A nanobody against a bacterial carbonic anhydrase

The surface this binder covers on its target, a bacterial carbonic anhydrase, takes in exposed strands, part of a helix and a loop near the end of the chain. Charged side chains lie among hydrophobic ones. The structures and binding effects described here, however plausible, are computed predictions rather than measurements.

Target sequence: MGGERRPGMNKVFHFAAPREKYHCDAAIVWCFDNRFELGFRKFLKRIGVANSDPIKVAGGAKCLASPDQESEREFVVGQIRKSMRLHGTRRVILMLHSDCGAYGGLAAGFGDDAAAERAHHREELSRAADYLERAVPGLEIESYFVDFEGVWAVERAAASGTYGS

Starting nanobody (VHH): QVQLVESGGGLVQPGRSLRLSCAASGYTISSRTMAWYRQAPGKQRELVASIFPGGETDYADSVKGRFTISRDNGKNTVYLQMNSLKPEDTAVYYCNVLGTGYWGQGTQVTVSS

Backbone model:
Amino acid sequence: MGGERRPGMNKVFHFAAPREKYHCDAAIVWCFDNRFELGFRKFLKRIGVANSDPIKVAGGAKCLASPDQESEREFVVGQIRKSMRLHGTRRVILMLHSDCGAYGGLAAGFGDDAAAERAHHREELSRAADYLERAVPGLEIESYFVDFEGVWAVERAAASGTYGS
Amino acid sequence: QVQLVESGGGLVQPGRSLRLSCAASGYTISSRTMAWYRQAPGKQRELVASIFPGGETDYADSVKGRFTISRDNGKNTVYLQMNSLKPEDTAVYYCNVLGTGYWGQGTQVTVSS
């Protein structure tokens, strides 16, 4: 069978994709810096995130923590709500990474002080998570910092309404 | 809502063992990464062990070979088997869903002569 022809369209590559919609294990708010993509995707697989709705934007979770404009927060929260409605998402993963251009990179943004960068991004991830928790109550939020050596879990204060704390 | 309850802490002599349990309610742990942290007085809380949904485990260097994390998904419970305990293992041990704000109240482990 030759390539299919449709009005104004010519098939240039063939594959078969599953028609069944998926249940999303997590929406991911992360930066489009591709240096970390493979490593973080391996980590996501390890933590059981097989199906995800990626929201890849410059600065990743910066858009929730310290956006340049409030419309950035509104857009990302809107995408998360659509993921919840369309794919049953109840879990969001927030990511920031070392040497992120949206923060000026390690050199210009932090004077090559990796410890200062880590401390700042820990606080940024906390701000992003707190905002998102208020904007979308009941959402499970995980936060990770990524550097050139691996993925670091970010400690958070007990979530509002958590028993046993 | 979500509750994580640790138990099994206590006072023991060096070289002895303890088994900590973390029972979860209002939250299903089977598909989540579960972790044990500890915090000694005046120190930062540190990650001790994690168990991933696929069963893989990871340990802090200071406890590797002595501690074993495990889970029983049927009981919705995570365990930390602590062998060859040392005074430096003295801390409050916390159960956590990795990367989240879901924490237990902690259970005290004291290792002293």
């Amino acid at each position: 069978m030759g390539g299919e022809r449709r009005p104004g369209m010519n098939k240039v590559f063939h594959f078969a994709a599953p028609r069944e919609k998926y249940h999303c294990d997590a929406a991911i708010v992360w930066c489009f810096d591709n240096r970390f993509e493979l490593g973080f995707r391996k980590f996501l697989k390890r933590i059981g995130v097989a199906n995800s709705d990626p929201i890849k934007v410059a600065g990743g979770a910066k858009c929730l923590a310290s956006p340049d404009q409030e419309s950035e927060r509104e857009f990302v929260v809107g995408q998360i709500r659509k993921s919840m409605r369309l794919h049953g998402t109840r879990r969001v993963i927030l990511m920031l990474h070392s040497d992120c251009g949206a923060y000026g990179g390690l050199a210009a943004g932090f004077g090559d002080d990796a410890a200062a960068e880590r401390a700042h991004h820990r606080e940024e991830l906390s701000r992003a998570a707190d905002y998102l928790e208020r904007a979308v109550p009941g959402l499970e939020i995980e936060s990770y910092f990524v550097d050139f050596e691996g993925v670091w879990a970010v400690e958070r204060a007990a979530a509002s309404g958590t028993y046993g704390s | 809502q979500v509750q994580l309850v640790e138990s099994g802490g206590g006072l023991v002599q060096p070289g002895r063992s303890l088994r900590l349990s973390c029972a979860a309610s209002g939250y299903t742990i089977s598909s989540r990464t579960m972790a044990w942290y500890r915090q000694a007085p005046g120190k930062q809380r540190e990650l001790v062990a994690s168990i991933f949904p696929g069963g893989e485990t990871d340990y802090a260097d200071s406890v590797k070979g002595r501690f074993t994390i495990s889970r029983d998904n049927g009981k919705n419970t995570v365990y930390l088997q602590m062998n060859s305990l040392k005074p430096e293992d003295t801390a409050v041990y916390y159960c956590n869903v990795l990367g989240t704000g879901y924490w237990g109240q902690g259970t005290q482990v004291t290792v002293s002569s």

Residues are numbered sequentially along each chain, not by an antibody scheme. Every edit changes the binder, and each variant is compared with the template, the best design up to that point.

1. The binder's Pro53, in CDR2, rests against the target's Ile47 and Gly48. What is your verdict on p.Pro53Gln: a help, a hindrance, or neither?

Prediction: A large hindrance. No reliable binding arrangement emerges. Proline probably offers both a compact nonpolar surface and a constraint on the loop, and flexible, polar glutamine supplies neither.

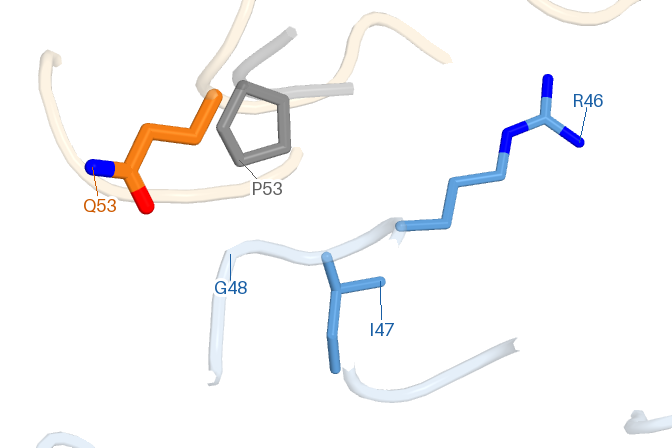
Close-up of p.Pro53Gln by the target's Arg46, Ile47 and Gly48, with the old side chain gray, the new one orange and target residues blue. In every panel, a dashed line is a polar contact in that particular model; the discussion ignores those that don't recur across predictions.

2. Thr100, in CDR3, only grazes the target's Ile141, Glu142 and Arg156. Is binding preserved, improved, or reduced following p.Thr100Arg?

Prediction: Greatly reduced. The variant cannot be placed on the target with confidence. Although a glutamate is nearby, arginine may be too long for this spot, and it could bring positive charge toward Arg156.

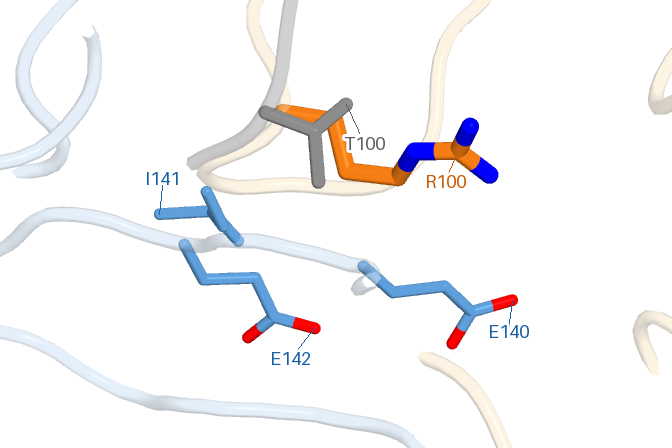
Close-up of p.Thr100Arg with the target's Glu140, Ile141 and Glu142.

3. Gly101, also in CDR3, forms a backbone-to-backbone hydrogen bond with the target's Ala159. Suppose you are deciding whether to order p.Gly101Asp. Should it bind better or worse than the template?

Prediction: Much worse, with no dependable model of the complex. A carboxylate may be costly to shield from water against this target loop, which already carries the acidic Glu155.

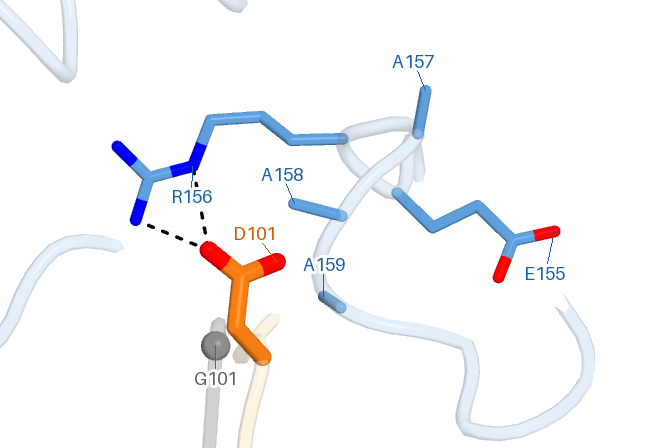
Close-up of p.Gly101Asp beside the target's Glu155 through Ala159.

4. The CDR3 residue Leu98 packs against the target's Ala153. Is the binder improved by p.Leu98Pro?

Prediction: It appears not; binding worsens, and the docking becomes uncertain. Proline lacks leucine's reach and restricts the backbone just before binder residue 99, which hydrogen-bonds to a target strand. Either could explain the loss.

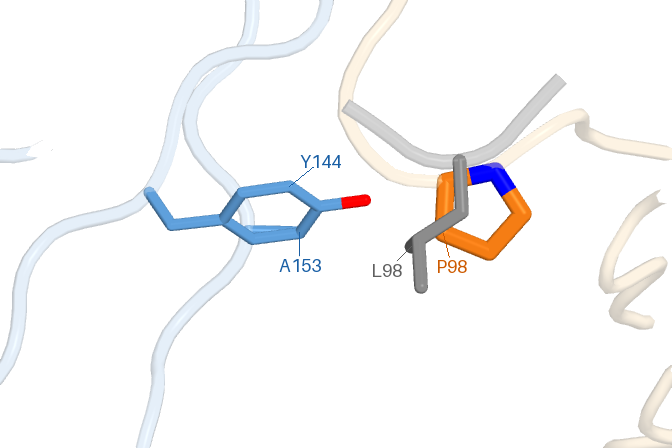
Close-up of p.Leu98Pro with the target's Tyr144 and Ala153.

5. Glu56, in CDR2, lightly brushes the target's Arg46. Does p.Glu56Trp raise, lower, or preserve binding?

Prediction: It lowers it sharply, and no convincing complex forms in the model. Tryptophan can stack on arginine, but here the bulky ring seems a poor exchange for a negative charge near Arg46.

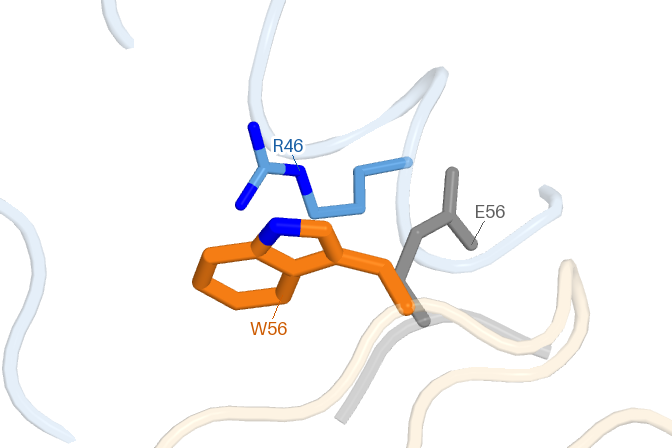
Close-up of p.Glu56Trp and the target's Arg46.

6. Return to Gly101 and its backbone hydrogen bond with the target's Ala159. Would you call p.Gly101Ser a help, a hindrance, or neither?

Prediction: A help. Ser101 packs against the target's Arg156, taking the place of the bond to Ala159. A small, neutral side chain plausibly adds contact without aspartate's charge, and may also make the loop less floppy. This variant becomes the template.

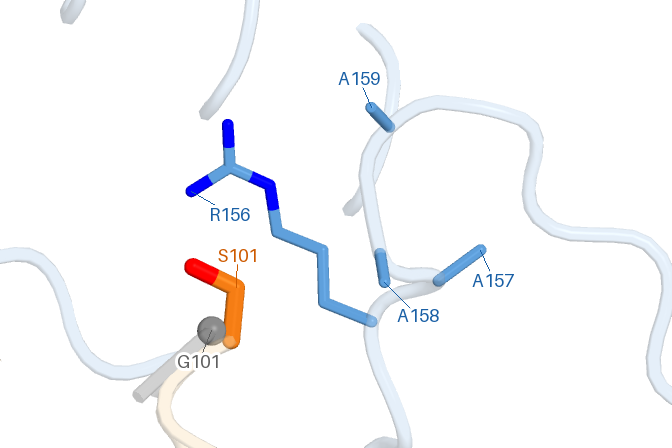
Close-up of p.Gly101Ser beside the target's Arg156 through Ala159.

7. Phe52, in CDR2, lies against the target's Arg46 and Ile47. Following p.Phe52His, is binding preserved, improved, or reduced?

Prediction: Strongly reduced. His52 keeps Arg46 but loses Ile47. Elsewhere, the binder's Arg32 gains a salt bridge to the target's Glu142, while binder Thr57 and Asp58 gain a backbone hydrogen bond and a salt bridge, respectively, to Arg46. However, binder Leu98 leaves target Ala153, and binder Trp103 loses its hydrogen bond to the target's Arg156 backbone. The new polar contacts apparently cannot make up for these losses.

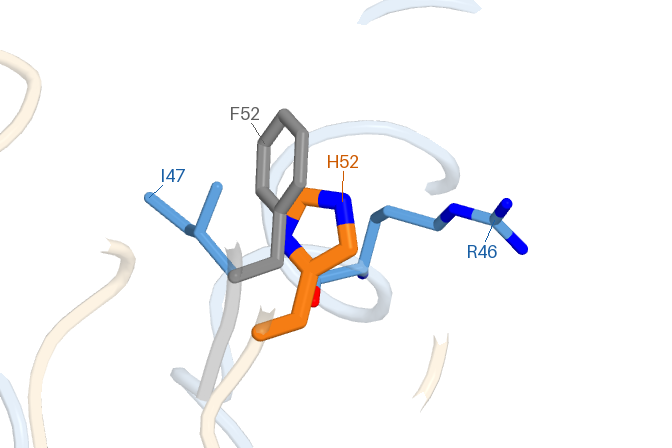
Close-up of p.Phe52His with the target's Arg46 and Ile47.

8. Arg32, in CDR1, forms a salt bridge with the target's Glu140 and packs against its Arg91, despite their like charges. If you ordered p.Arg32His, would you expect better or worse binding than the template's?

Prediction: Far worse. The model finds no trustworthy placement. Histidine is shorter and mostly uncharged at neutral pH, so it probably cannot maintain the salt bridge.

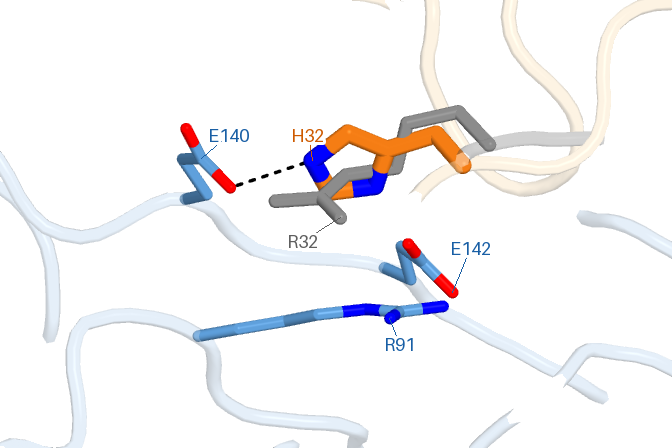
Close-up of p.Arg32His with the target's Arg91, Glu140 and Glu142.

9. Stay with Arg32, which contacts the target's Arg91 and Glu140. Does p.Arg32Lys improve the binder?

Prediction: It appears not; binding weakens. Lys32 keeps the salt bridge and still packs close to Arg91, but the binder shifts. Its Asp58 gains a salt bridge to the target's Arg46, while its Trp103 loses the hydrogen bond to the target's Arg156 backbone. Charge alone seems insufficient, and arginine's broad, flat tip may help set the binder's position.

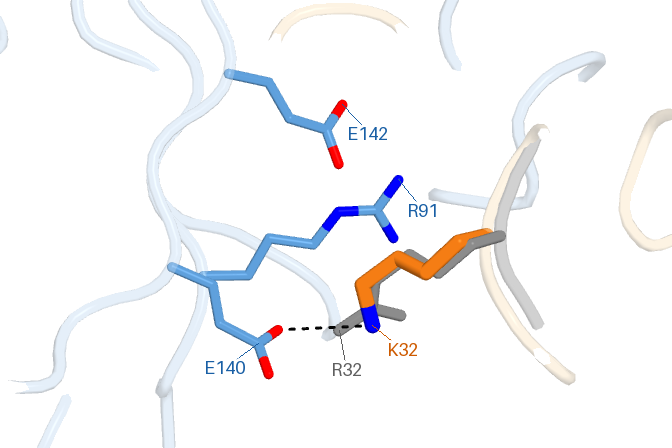
Close-up of p.Arg32Lys with the target's Arg91, Glu140 and Glu142.

10. Consider Leu98 again, in contact with the target's Ala153. Will p.Leu98Ile raise, lower, or preserve binding?

Prediction: It lowers it greatly, leaving the binder's position unresolved. Isoleucine matches leucine in size and hydrophobicity but branches nearer the backbone. Together with the proline result, this suggests that the site depends on leucine's particular shape.

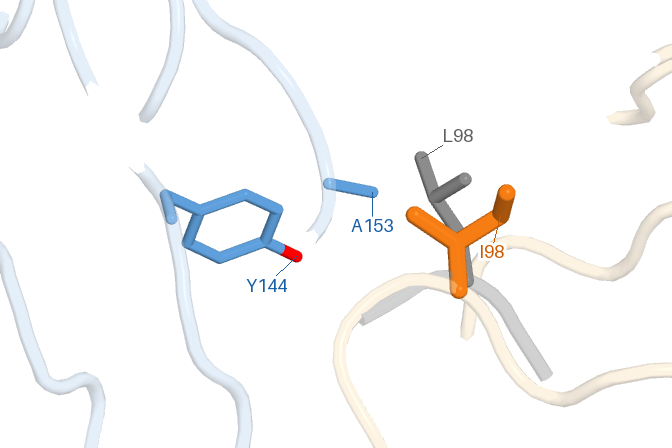
Close-up of p.Leu98Ile with the target's Tyr144 and Ala153.

11. In the present template, Glu56 packs against the target's Arg46 and forms a salt bridge with it. How do you judge p.Glu56Lys: help, hindrance, or neither?

Prediction: A major hindrance, with no credible docking. Reversing the charge would turn attraction into repulsion. Tryptophan and lysine both remove the acid, which is probably what this position contributes.

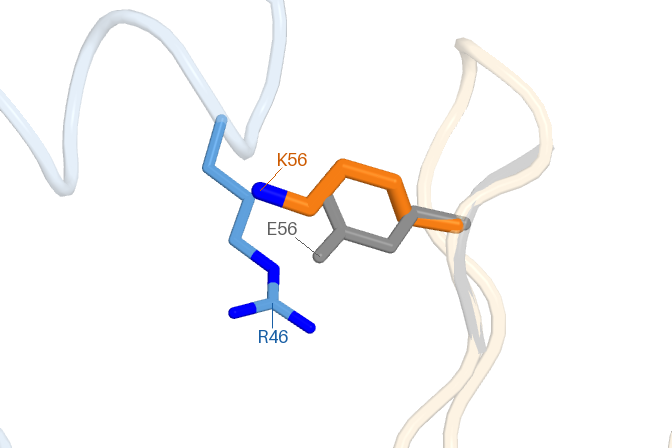
Close-up of p.Glu56Lys, laid onto the template's pose, with the target's Arg46.

12. Asp58, in CDR2, has no persistent contact with the target. Does p.Asp58Tyr leave binding preserved, improved, or reduced?

Prediction: Greatly reduced. Tyr58 makes no lasting contact either, so the contacts do not explain the result. Losing negative charge in the neighborhood of the target's Arg46 is only a possibility.

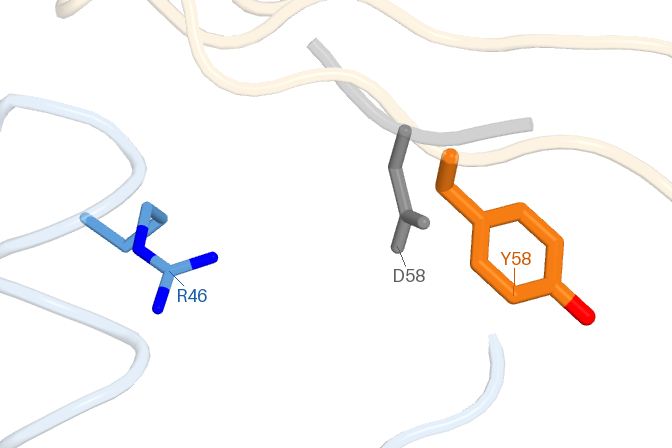
Close-up of p.Asp58Tyr with the target's Arg46.

13. Back to Phe52, whose ring covers the target's Arg46 and Ile47. Before ordering p.Phe52Asn, would you expect it to bind better or worse than the template?

Prediction: Much worse; no well-defined complex is found. Asparagine, like histidine, is smaller and more polar than phenylalanine. Both results suggest that this helical patch needs a broad hydrophobic face.

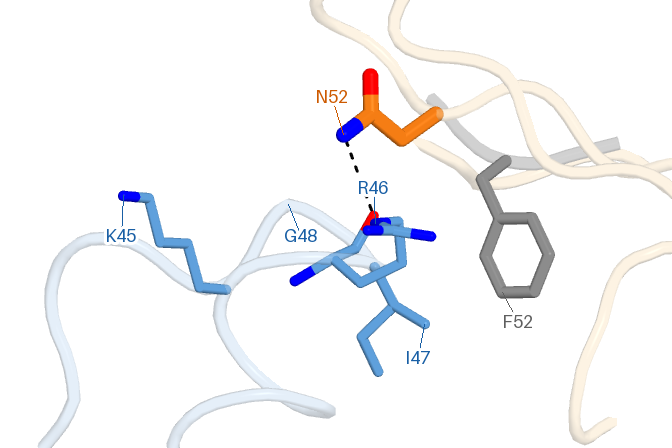
Close-up of p.Phe52Asn beside the target's Lys45 through Gly48.

14. The template's Arg32 pairs with the target's Glu140 while lying close to the target's positively charged Arg91. Is the binder improved by p.Arg32Glu?

Prediction: It appears not; binding falls steeply and the placement becomes unreliable. Glutamate might attract Arg91, but it would face the acids Glu140 and Glu142. Pairing with Glu140 seems to matter more than relieving the like-charge contact.

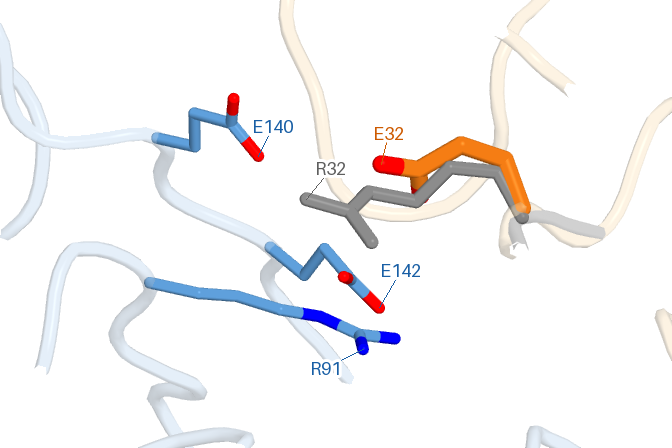
Close-up of p.Arg32Glu, laid onto the template's pose, with the target's Arg91, Glu140 and Glu142.

15. Tyr27, in CDR1, packs against the target's Glu140. Does p.Tyr27Arg raise, lower, or preserve binding?

Prediction: It roughly preserves it. Arg27 forms a salt bridge with Glu140, and the binder's Arg32 gains one with the target's Glu142. These pairs may simply offset the lost aromatic packing, since charges pay a price for shedding water. The template keeps Tyr27.

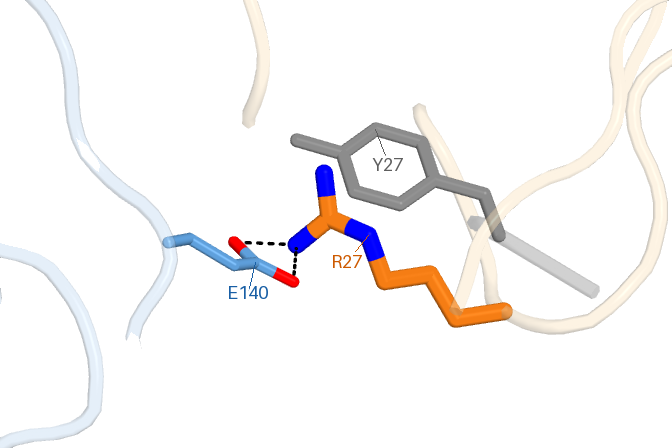
Close-up of p.Tyr27Arg and the target's Glu140.

16. Gly99, in CDR3, makes a backbone-to-backbone hydrogen bond with Ser143 on a target strand. What is your verdict on p.Gly99Glu: help, hindrance, or neither?

Prediction: A severe hindrance. The binder settles into no clear position. With the two backbones so close, a long acidic side chain probably lacks room, and it may also be repelled by the target's Glu142.

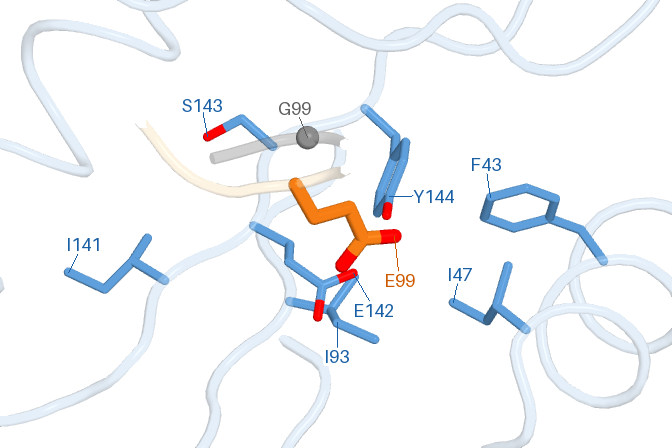
Close-up of p.Gly99Glu, laid onto the template's pose, with the target's Phe43, Ile47, Ile93 and Ile141 through Tyr144.

17. Take Gly99 once more, with its backbone bond to the target's Ser143. Is binding preserved, improved, or reduced following p.Gly99Ala?

Prediction: Improved. Ala99 keeps that hydrogen bond and adds packing against the target's Glu142 and Tyr144. A methyl group seems to fill a small space without forcing the backbones apart. This variant, which also carries Ser101, becomes the template.

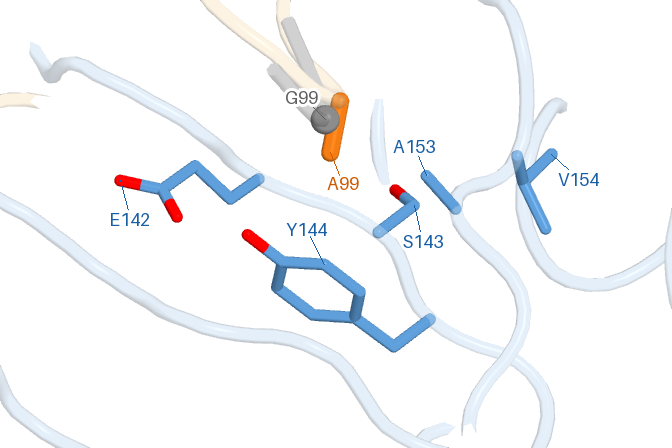
Close-up of p.Gly99Ala with the target's Glu142, Ser143, Tyr144, Ala153 and Val154.

18. Ala99 now touches the target's Glu142 and Tyr144 and hydrogen-bonds to the Ser143 backbone. If you ordered p.Ala99Lys, should it bind better or worse than the template?

Prediction: Far worse, and the model offers no secure arrangement. Long side chains of both signs fare badly here, so limited room or the cost of burying a charge is a likelier cause than repulsion from Glu142 alone.

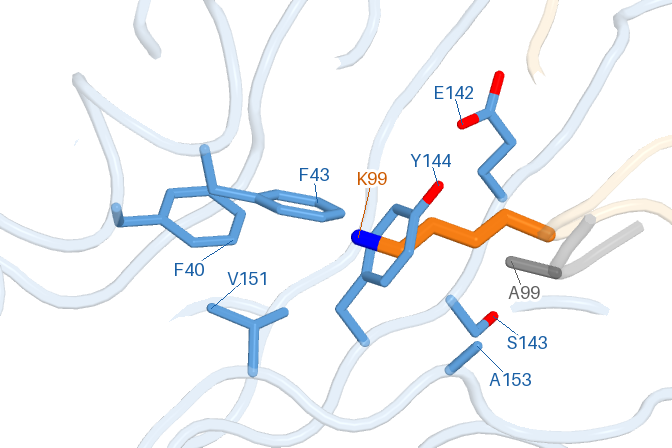
Close-up of p.Ala99Lys, laid onto the template's pose, with the target's Phe40, Phe43, Glu142 through Tyr144, Val151 and Ala153.

The best design overall is p.Gly99Ala + p.Gly101Ser. It is predicted to bind far better than the starting nanobody, although confidence in its modelled interface is only moderate.

Final sequence: QVQLVESGGGLVQPGRSLRLSCAASGYTISSRTMAWYRQAPGKQRELVASIFPGGETDYADSVKGRFTISRDNGKNTVYLQMNSLKPEDTAVYYCNVLATSYWGQGTQVTVSS

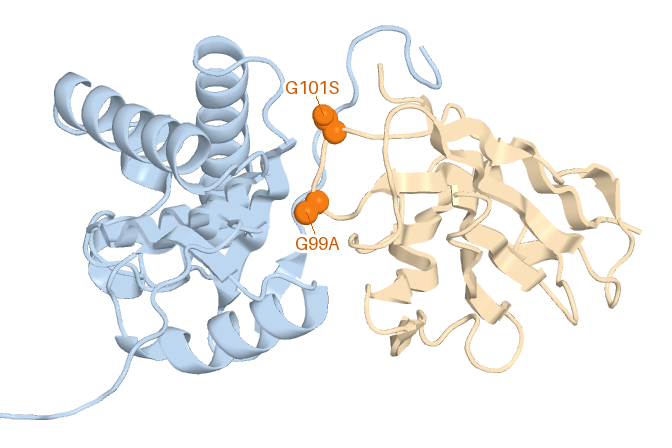
The whole final complex, with the target pale blue, the binder pale orange and the side chains that differ from the start as orange spheres.

What, then, does this target want? Along its strands and adjoining loop, the predictions favor a closely fitted CDR3. That means leucine at binder position 98 against the target's Ala153, alanine at 99 with its backbone bonded to Ser143, threonine rather than arginine at 100 beside Glu142, and a small, neutral serine at 101 against Arg156.

At the target's Arg46 and Ile47, they favor the binder's nonpolar Phe52 and Pro53, with acidic Glu56 pairing with Arg46. Binder Asp58 is worth keeping, though the reason is unclear. At the target's Glu140, they favor arginine at binder position 32, while position 27 accepts tyrosine or arginine. The framework also takes part in the final model, though no edit tests it: binder Tyr37, Arg45 and Trp103 meet the target's Glu155, and Trp103 hydrogen-bonds to the Arg156 backbone.

The predictions argue against charged side chains at binder positions 99 to 101, polar replacements at 52 and 53, and loss of the acids at 56 and 58. Even conservative swaps at 32 and 98 are costly. What they reward is a small, uncharged addition where CDR3 already lies close to the target.